The target is the tRNA threonylcarbamoyladenosine biosynthesis protein TsaB from Aquisalimonas.

Target sequence: MLALDAVTDACSVAVHDGDRVFCRFAVMPRQHAARMLPLIDEVLEEAGLVAADLGAVAWGHGPGAFTGVRIAAGVVQGIAWSRELPVVGVSTLAALAQGAYRRHGVRTVWSALDARMGEVYWGGYVLEEGADVMVAAVPDCVGDPAQVPVSRALADAAGIGTGWQAYRQALTERVGSPALVDGEALPDARDMLPLARHALRAGQWTTARDAAPVYLRDRVTG

Starting minibinder sequence: FPNIKEESLEELSKIDVDSPDAEEQAAEFIQKNYGDQFPSPQEIEDQGQIAVWIMKRFVRPLLEQ

Computed backbone of the complex, before any changes:
Amino acid sequence: MLALDAVTDACSVAVHDGDRVFCRFAVMPRQHAARMLPLIDEVLEEAGLVAADLGAVAWGHGPGAFTGVRIAAGVVQGIAWSRELPVVGVSTLAALAQGAYRRHGVRTVWSALDARMGEVYWGGYVLEEGADVMVAAVPDCVGDPAQVPVSRALADAAGIGTGWQAYRQALTERVGSPALVDGEALPDARDMLPLARHALRAGQWTTARDAAPVYLRDRVTG
Amino acid sequence: FPNIKEESLEELSKIDVDSPDAEEQAAEFIQKNYGDQFPSPQEIEDQGQIAVWIMKRFVRPLLEQ
């Protein structure tokens, strides 16, 4: 399975060959195809894999930067269409939570990305024990940091992502002070692999045609 | 590429991916056929680079040497 993400200032790719994970992660000022494509080539070469070896493609489908999500969508659609592969879109907020589990062993996460314009992309995640994947307890949304959804299931949650750096006081007043805050965390394609494998086993995938970005800011009618 | 047609795929596949202007040819094709779906010239250029890369890595290996 190949996973890729360009939704934030980070551009990352990861591949799982059934045994090992090979990954690249780079921080860049603007997302470009010229930056992502070599990273994919590098992880495939390091893994000793070619295009024919891929069984599925995963991607960070948002929320996040508009241009980066479209680059990722184009790459995913092209790969999956050419090889008739299943596609799994992964929430970038879910990937933040999964990365916090990997790095810190936290089981509950308030994921927050700075959405600019005084808003935050917000989601609440809890570890599904046994599967060791983060699942949404509070669905992804966008809004005022002072008015984000709350849940008692996340009373002990870590605060992860750039929304916590940008709006720490408002979020702390809203949901309390997390024992762990990482306001510099960015989504990483390596953390999308376990989420996407879990979704794929549950039959939650699409064709290349239906692989579309999630645009939370334009979904006010939802 | 959602909404891509079979005749568009045939035209795109005729690009010599090894030519020095292959990405420019792909971008011109995308501008001509899908330009209203991409709001900026930079996005057209990115899609052209992606198209050539897909053809080299995923399509051409199916078409023999």

All structures and binding outcomes here are computed predictions, not measurements.

## F58P

The first variant puts proline in the binder's third helix, replacing a phenylalanine that rests against the target's A51, L54, I79 and R83. Following F58P, the target is predicted to be bound less well than by the starting design, which remains the baseline. Proline only grazes target A52. Losing the ring probably uncovers a hydrophobic patch, and proline may also distort the helix.

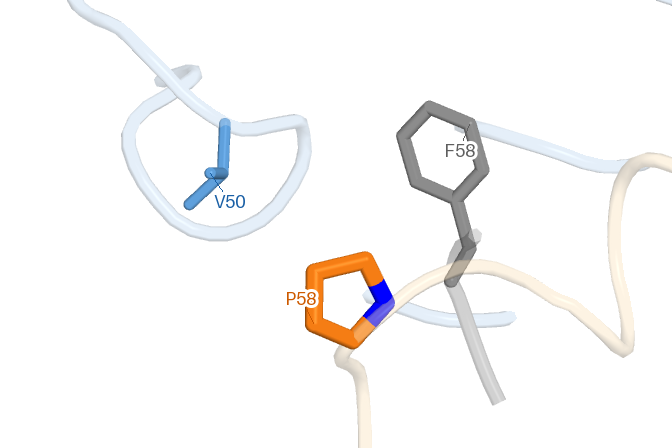
F58P near target V50, with the old binder laid onto the new pose, the old side chain gray, the new one orange and the target blue. Throughout, dashed lines are the polar contacts of just the one model drawn; the discussion ignores those that don't recur across predictions.

## E43Y

Earlier in the same helix, E43 forms a salt bridge with target R70. After E43Y, the modelled interface is less stable. Tyrosine still lies against that arginine but cannot supply a negative charge, which suggests that the charge pairing matters more than contact alone.

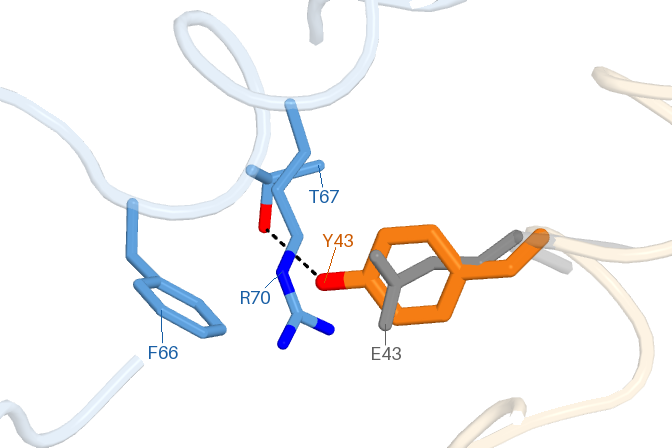
E43Y beside target F66, T67 and R70.

## W53M

W53, in helix 3, covers the target's L37, I40, D41 and I79 and hydrogen-bonds to D41. The W53M variant's predicted affinity sinks far below the baseline. The binder can no longer be placed reliably, so its new contacts are unknown. Methionine is hydrophobic too, but it lacks tryptophan's broad ring and NH donor, a combination that likely anchors the helix.

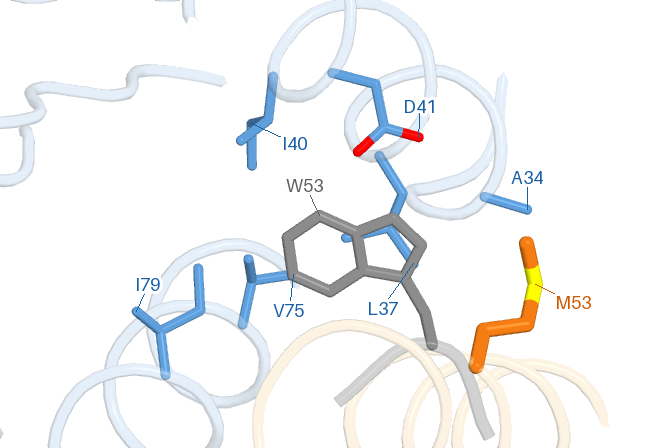
W53M among target L37, I40, D41 and I79.

## L62V

Near the end of helix 3, L62 only brushes target S82 and R83. Shortening it to valine makes essentially no difference to predicted complex formation. V62 settles against target R83, apparently too peripheral a contact to matter much. The baseline keeps leucine.

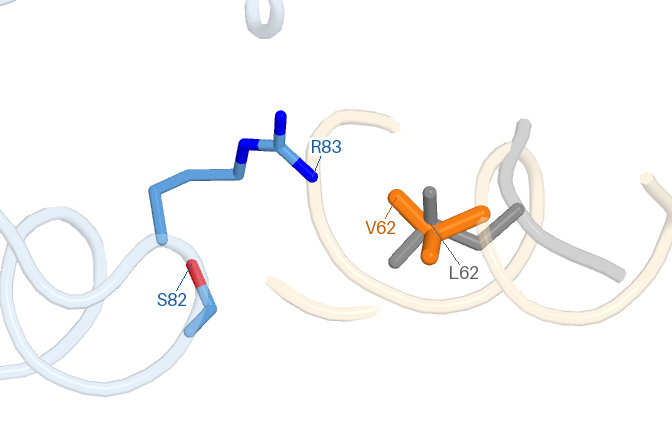
L62V next to target S82 and R83.

## I50H/R57L

Two helix 3 residues change together: I50, which contacts target A33, G74 and V75, and R57, which forms a salt bridge with target D41. With I50H/R57L, the binder is expected to bind far less avidly. No dependable bound arrangement emerges. A polar histidine on a nonpolar surface is a plausible cause, but the charge at 57 goes too, and this variant cannot separate the two.

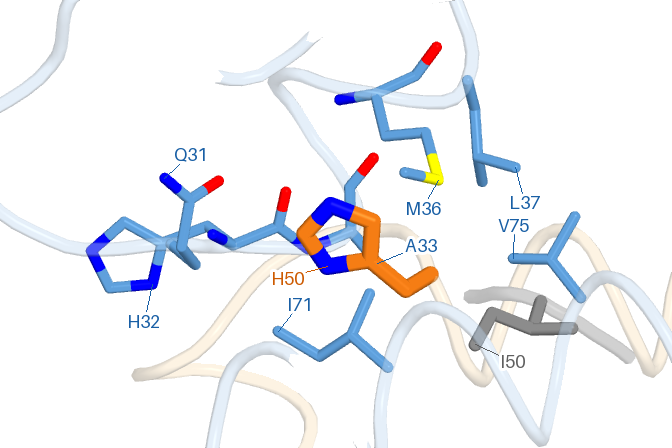
I50H near target A33, L37, I71 and V75, with the variant laid onto the earlier design's pose.

## R57H

This time the arginine paired with target D41 changes alone. Following R57H, the target is predicted to be bound about as well as before. Histidine only skims target D41 and A51, while binder Q49 gains a contact with target A33. The salt bridge seems dispensable, which casts suspicion on I50H in the previous pair, although leucine at 57 could behave differently. The baseline retains R57.

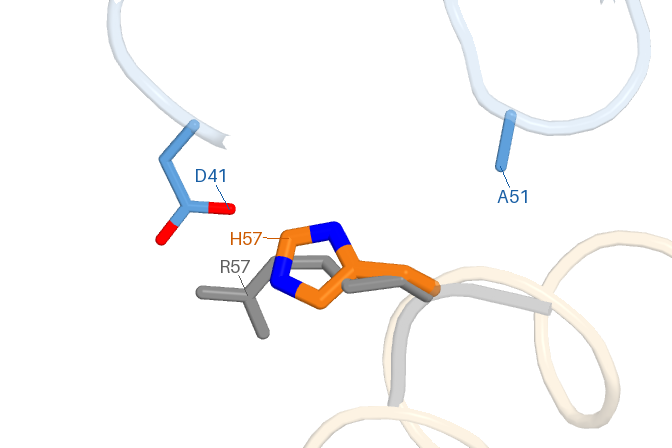
R57H with target D41 and A51.

## P39E

P39 sits in the binder's loop before helix 3, leaning on target R70. After P39E, the modelled interface is more stable, and this variant becomes the baseline. Glutamate makes only glancing contact with that arginine, so direct contacts do not explain the gain. A negative charge near a positive one may help, as may freeing the loop from proline's rigidity.

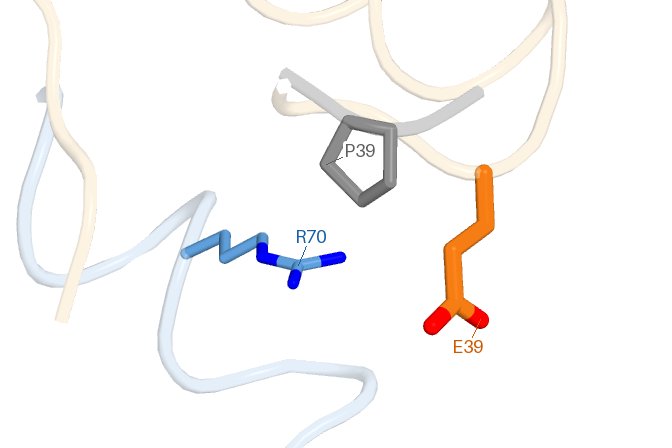
P39E beside target R70.

## F1M

The binder's first residue, F1, lies against target R70 and P213. The F1M variant's computed affinity stays roughly level with the baseline. Methionine keeps just a faint contact with target R70, suggesting that the ring's packing at this chain end contributes little. F1 stays.

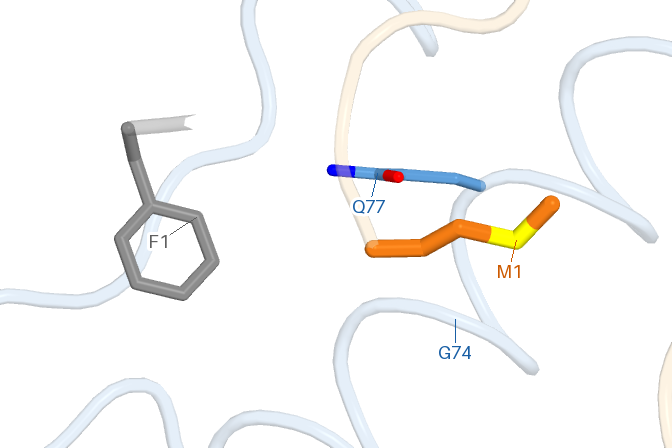
F1M near target G74 and Q77, with the old binder laid onto the new pose.

## Q49E

In helix 3, Q49 touches target A33 and hydrogen-bonds to the backbone of target A34. The predicted consequence of Q49E for complex formation is a loss. Glutamate still reaches A34, but the hydrogen bond disappears. Though similar in shape, it lacks glutamine's amide donor, and it probably pays a price for bringing a charge to this surface.

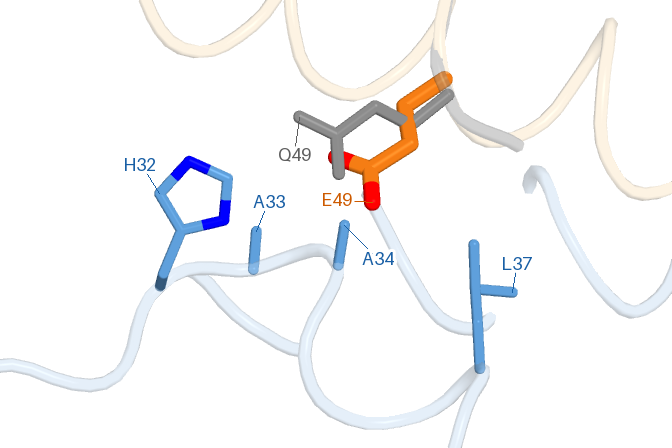
Q49E among target H32, A33, A34 and L37.

## F38P/Q49Y

This variant changes the same glutamine along with binder loop residue F38, which hardly reaches target R70. With F38P/Q49Y, the binder is expected to bind less avidly. P38 has no lasting target contact, and Y49 meets target A34 and L37 without the backbone hydrogen bond. Among other shifts, binder D46 loses target I71. The missing bond echoes Q49E, though a proline in the loop could also be responsible.

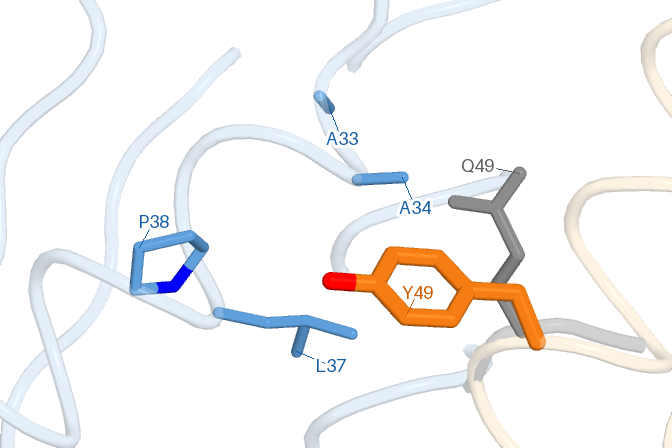
Q49Y with target A33, A34, L37 and P38.

## E39R/D46E

Binder E39 grazes target R70, while D46, in helix 3, fits against target H32, A33 and I71 and hydrogen-bonds to the A33 backbone. Following E39R/D46E, predicted binding is weaker than the baseline's. R39 reaches target F66, but E46 keeps only its packing against A33, and binder F1 loses target R70 and P213. The longer acid may overshoot a snug site, the charge reversal near an arginine may hurt, or both.

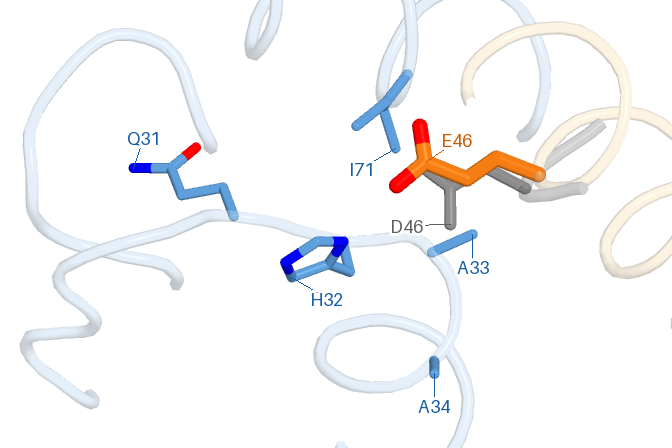
D46E among target H32, A33, A34 and I71.

## F1Y

This substitution adds a hydroxyl to the binder's N-terminal ring, which contacts target R70 and P213. After F1Y, the modelled interface is about as stable as before. Tyrosine keeps both contacts, adds target A73 and Y215, and hydrogen-bonds to the R70 backbone, while binder N3 bonds to target Q77. As with F1M, a possibly mobile terminus seems to change its contacts with little effect. The baseline is unchanged.

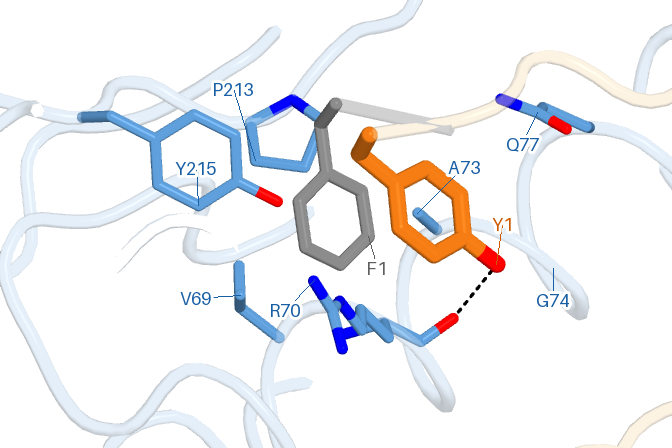
F1Y with target R70, A73, Q77, P213 and Y215.

## L9M/I50L

L9, in the binder's first helix, touches target W81, and binder I50 now nestles among target A33, L37, I71 and V75. The L9M/I50L variant's predicted affinity falls below the baseline. M9 still meets W81, but L50 retains only L37 and V75, and binder D46 also loses I71. Leucine's different branching may fit this site poorly, although neither substitution is tested alone.

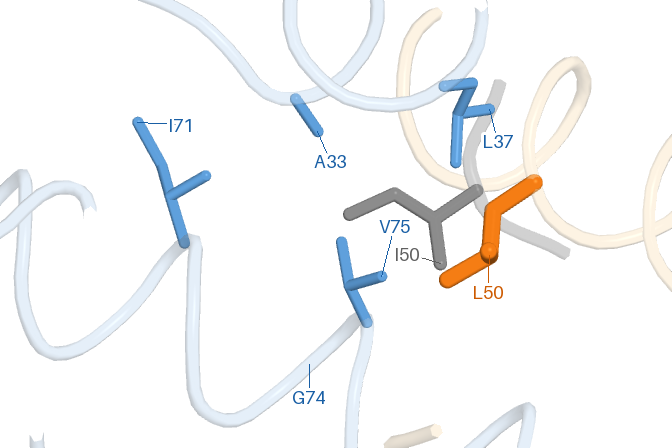
I50L among target A33, L37, I71 and V75.

## V59L

Late in helix 3, V59 sits just within reach of target W81 and S82. Lengthening it to leucine leaves predicted complex formation much the same. L59 makes fuller contact with both residues, but extra packing at the rim apparently earns little, and valine stays.

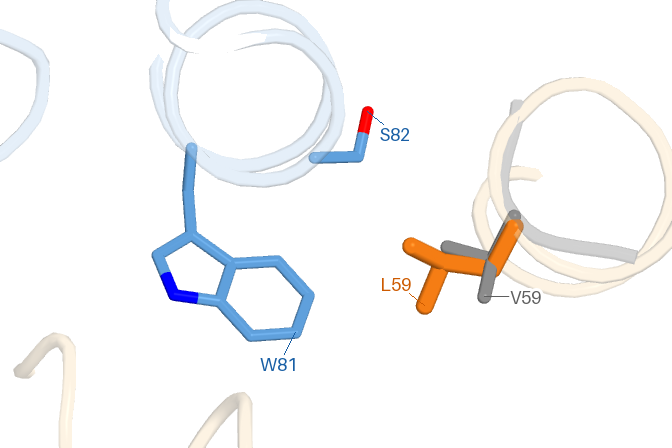
V59L beside target W81 and S82.

## L9F/Q37N

Here the binder changes at L9, against target W81, and at Q37, a helix 2 residue that brushes target R70. With L9F/Q37N, it is expected to bind more avidly, and both substitutions join the baseline. F9 spreads across target Q77, G78 and W81, binder V59 also engages W81, and N37 makes no persistent contact. The broader ring is a plausible source of the gain, but its effect cannot be separated from that of Q37N.

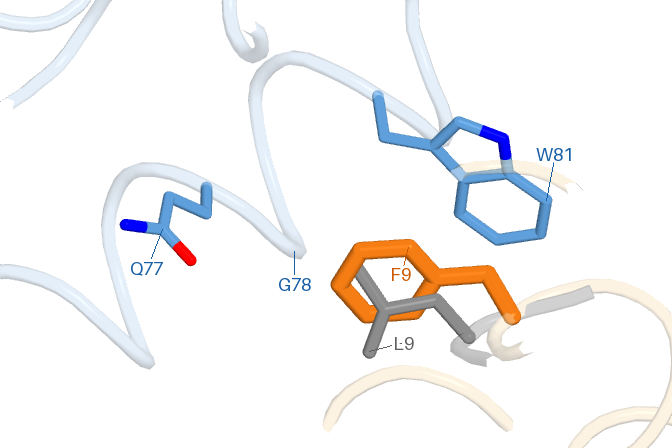
L9F with target Q77, G78 and W81.

## I50V/I54N

These two isoleucines lie a turn apart on helix 3, I50 against target A33, I71 and V75, and I54 against target G78 and I79. Following I50V/I54N, the target is predicted to be bound less well. V50 now touches target L37, G74 and V75, while N54 hydrogen-bonds to the G78 backbone but loses I79. Binder Q49 also loses its hydrogen bond. New polar contacts probably cannot repay the lost hydrophobic bulk, though either substitution could dominate.

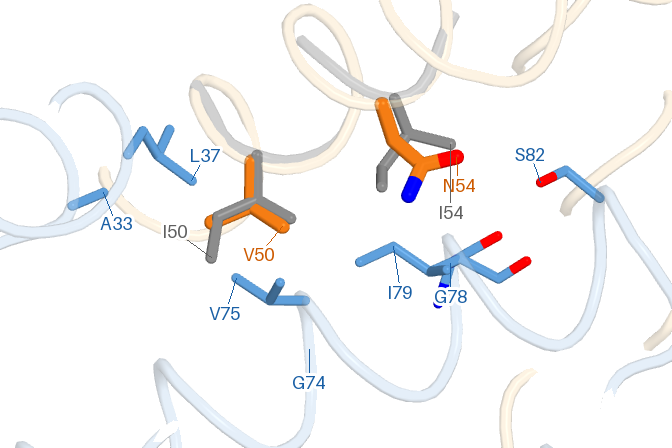
I50V/I54N along target L37, G74, V75, G78 and I79.

## K5W

K5, in the binder's first helix, has no consistent contact with the target. Replacing it with tryptophan brings a predicted gain in complex formation, and the substitution is kept. W5 lies against target G78 and W81, while binder F1 gains target G74 and binder V59 loses W81. Glycine leaves room for a large ring, so tryptophan likely covers surface that lysine left unused.

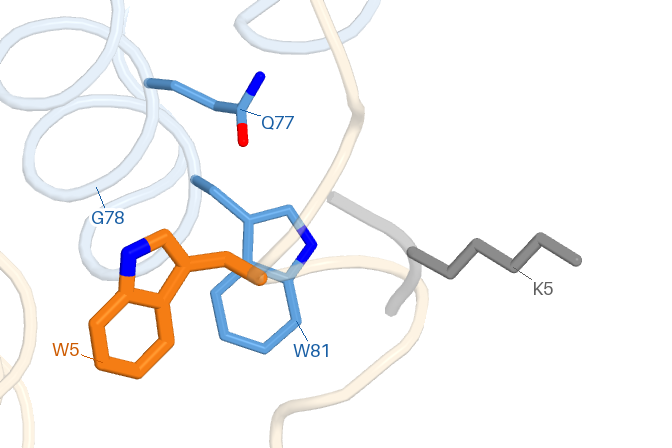
K5W near target Q77, G78 and W81, with the old binder laid onto the new pose.

## The final design

The best design carries K5W/L9F/Q37N/P39E and is predicted to bind far better than the start, with a confidently modelled interface.

Final sequence: FPNIWEESFEELSKIDVDSPDAEEQAAEFIQKNYGDNFESPQEIEDQGQIAVWIMKRFVRPLLEQ

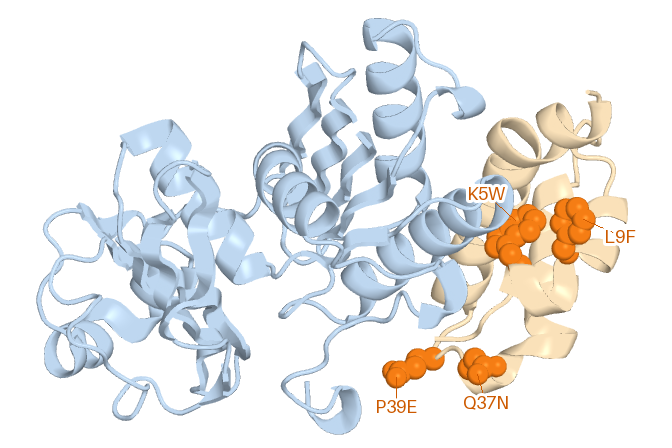
The final complex, with the target pale blue, the binder pale orange and the K5W/L9F/Q37N/P39E side chains as orange spheres.

## What this target wants

The predictions favor a hydrophobic face on binder helix 3, with tryptophan at 53 against target L37, I40, D41 and I79, and phenylalanine at 58 beside it. Isoleucine appears to suit 50 and 54, though these change only in paired substitutions.

Around that core, they favor specific polar groups: glutamate at 43 for target R70, glutamine at 49 for the target's A34 backbone and, less certainly, aspartate at 46 for its A33 backbone. Glutamate is also preferred at binder position 39, where it pairs with target R219 in the final model. On helix 1, tryptophan at 5 and probably phenylalanine at 9 suit the surface around target W81.

The changes to avoid are those that shrink the core's aromatic residues, add proline or polar groups to the hydrophobic face, or give up the hydrogen bonds from 46 and 49. Extra contacts alone are a poor guide: those gained at binder positions 1, 59 and 62 leave predicted binding about where it was.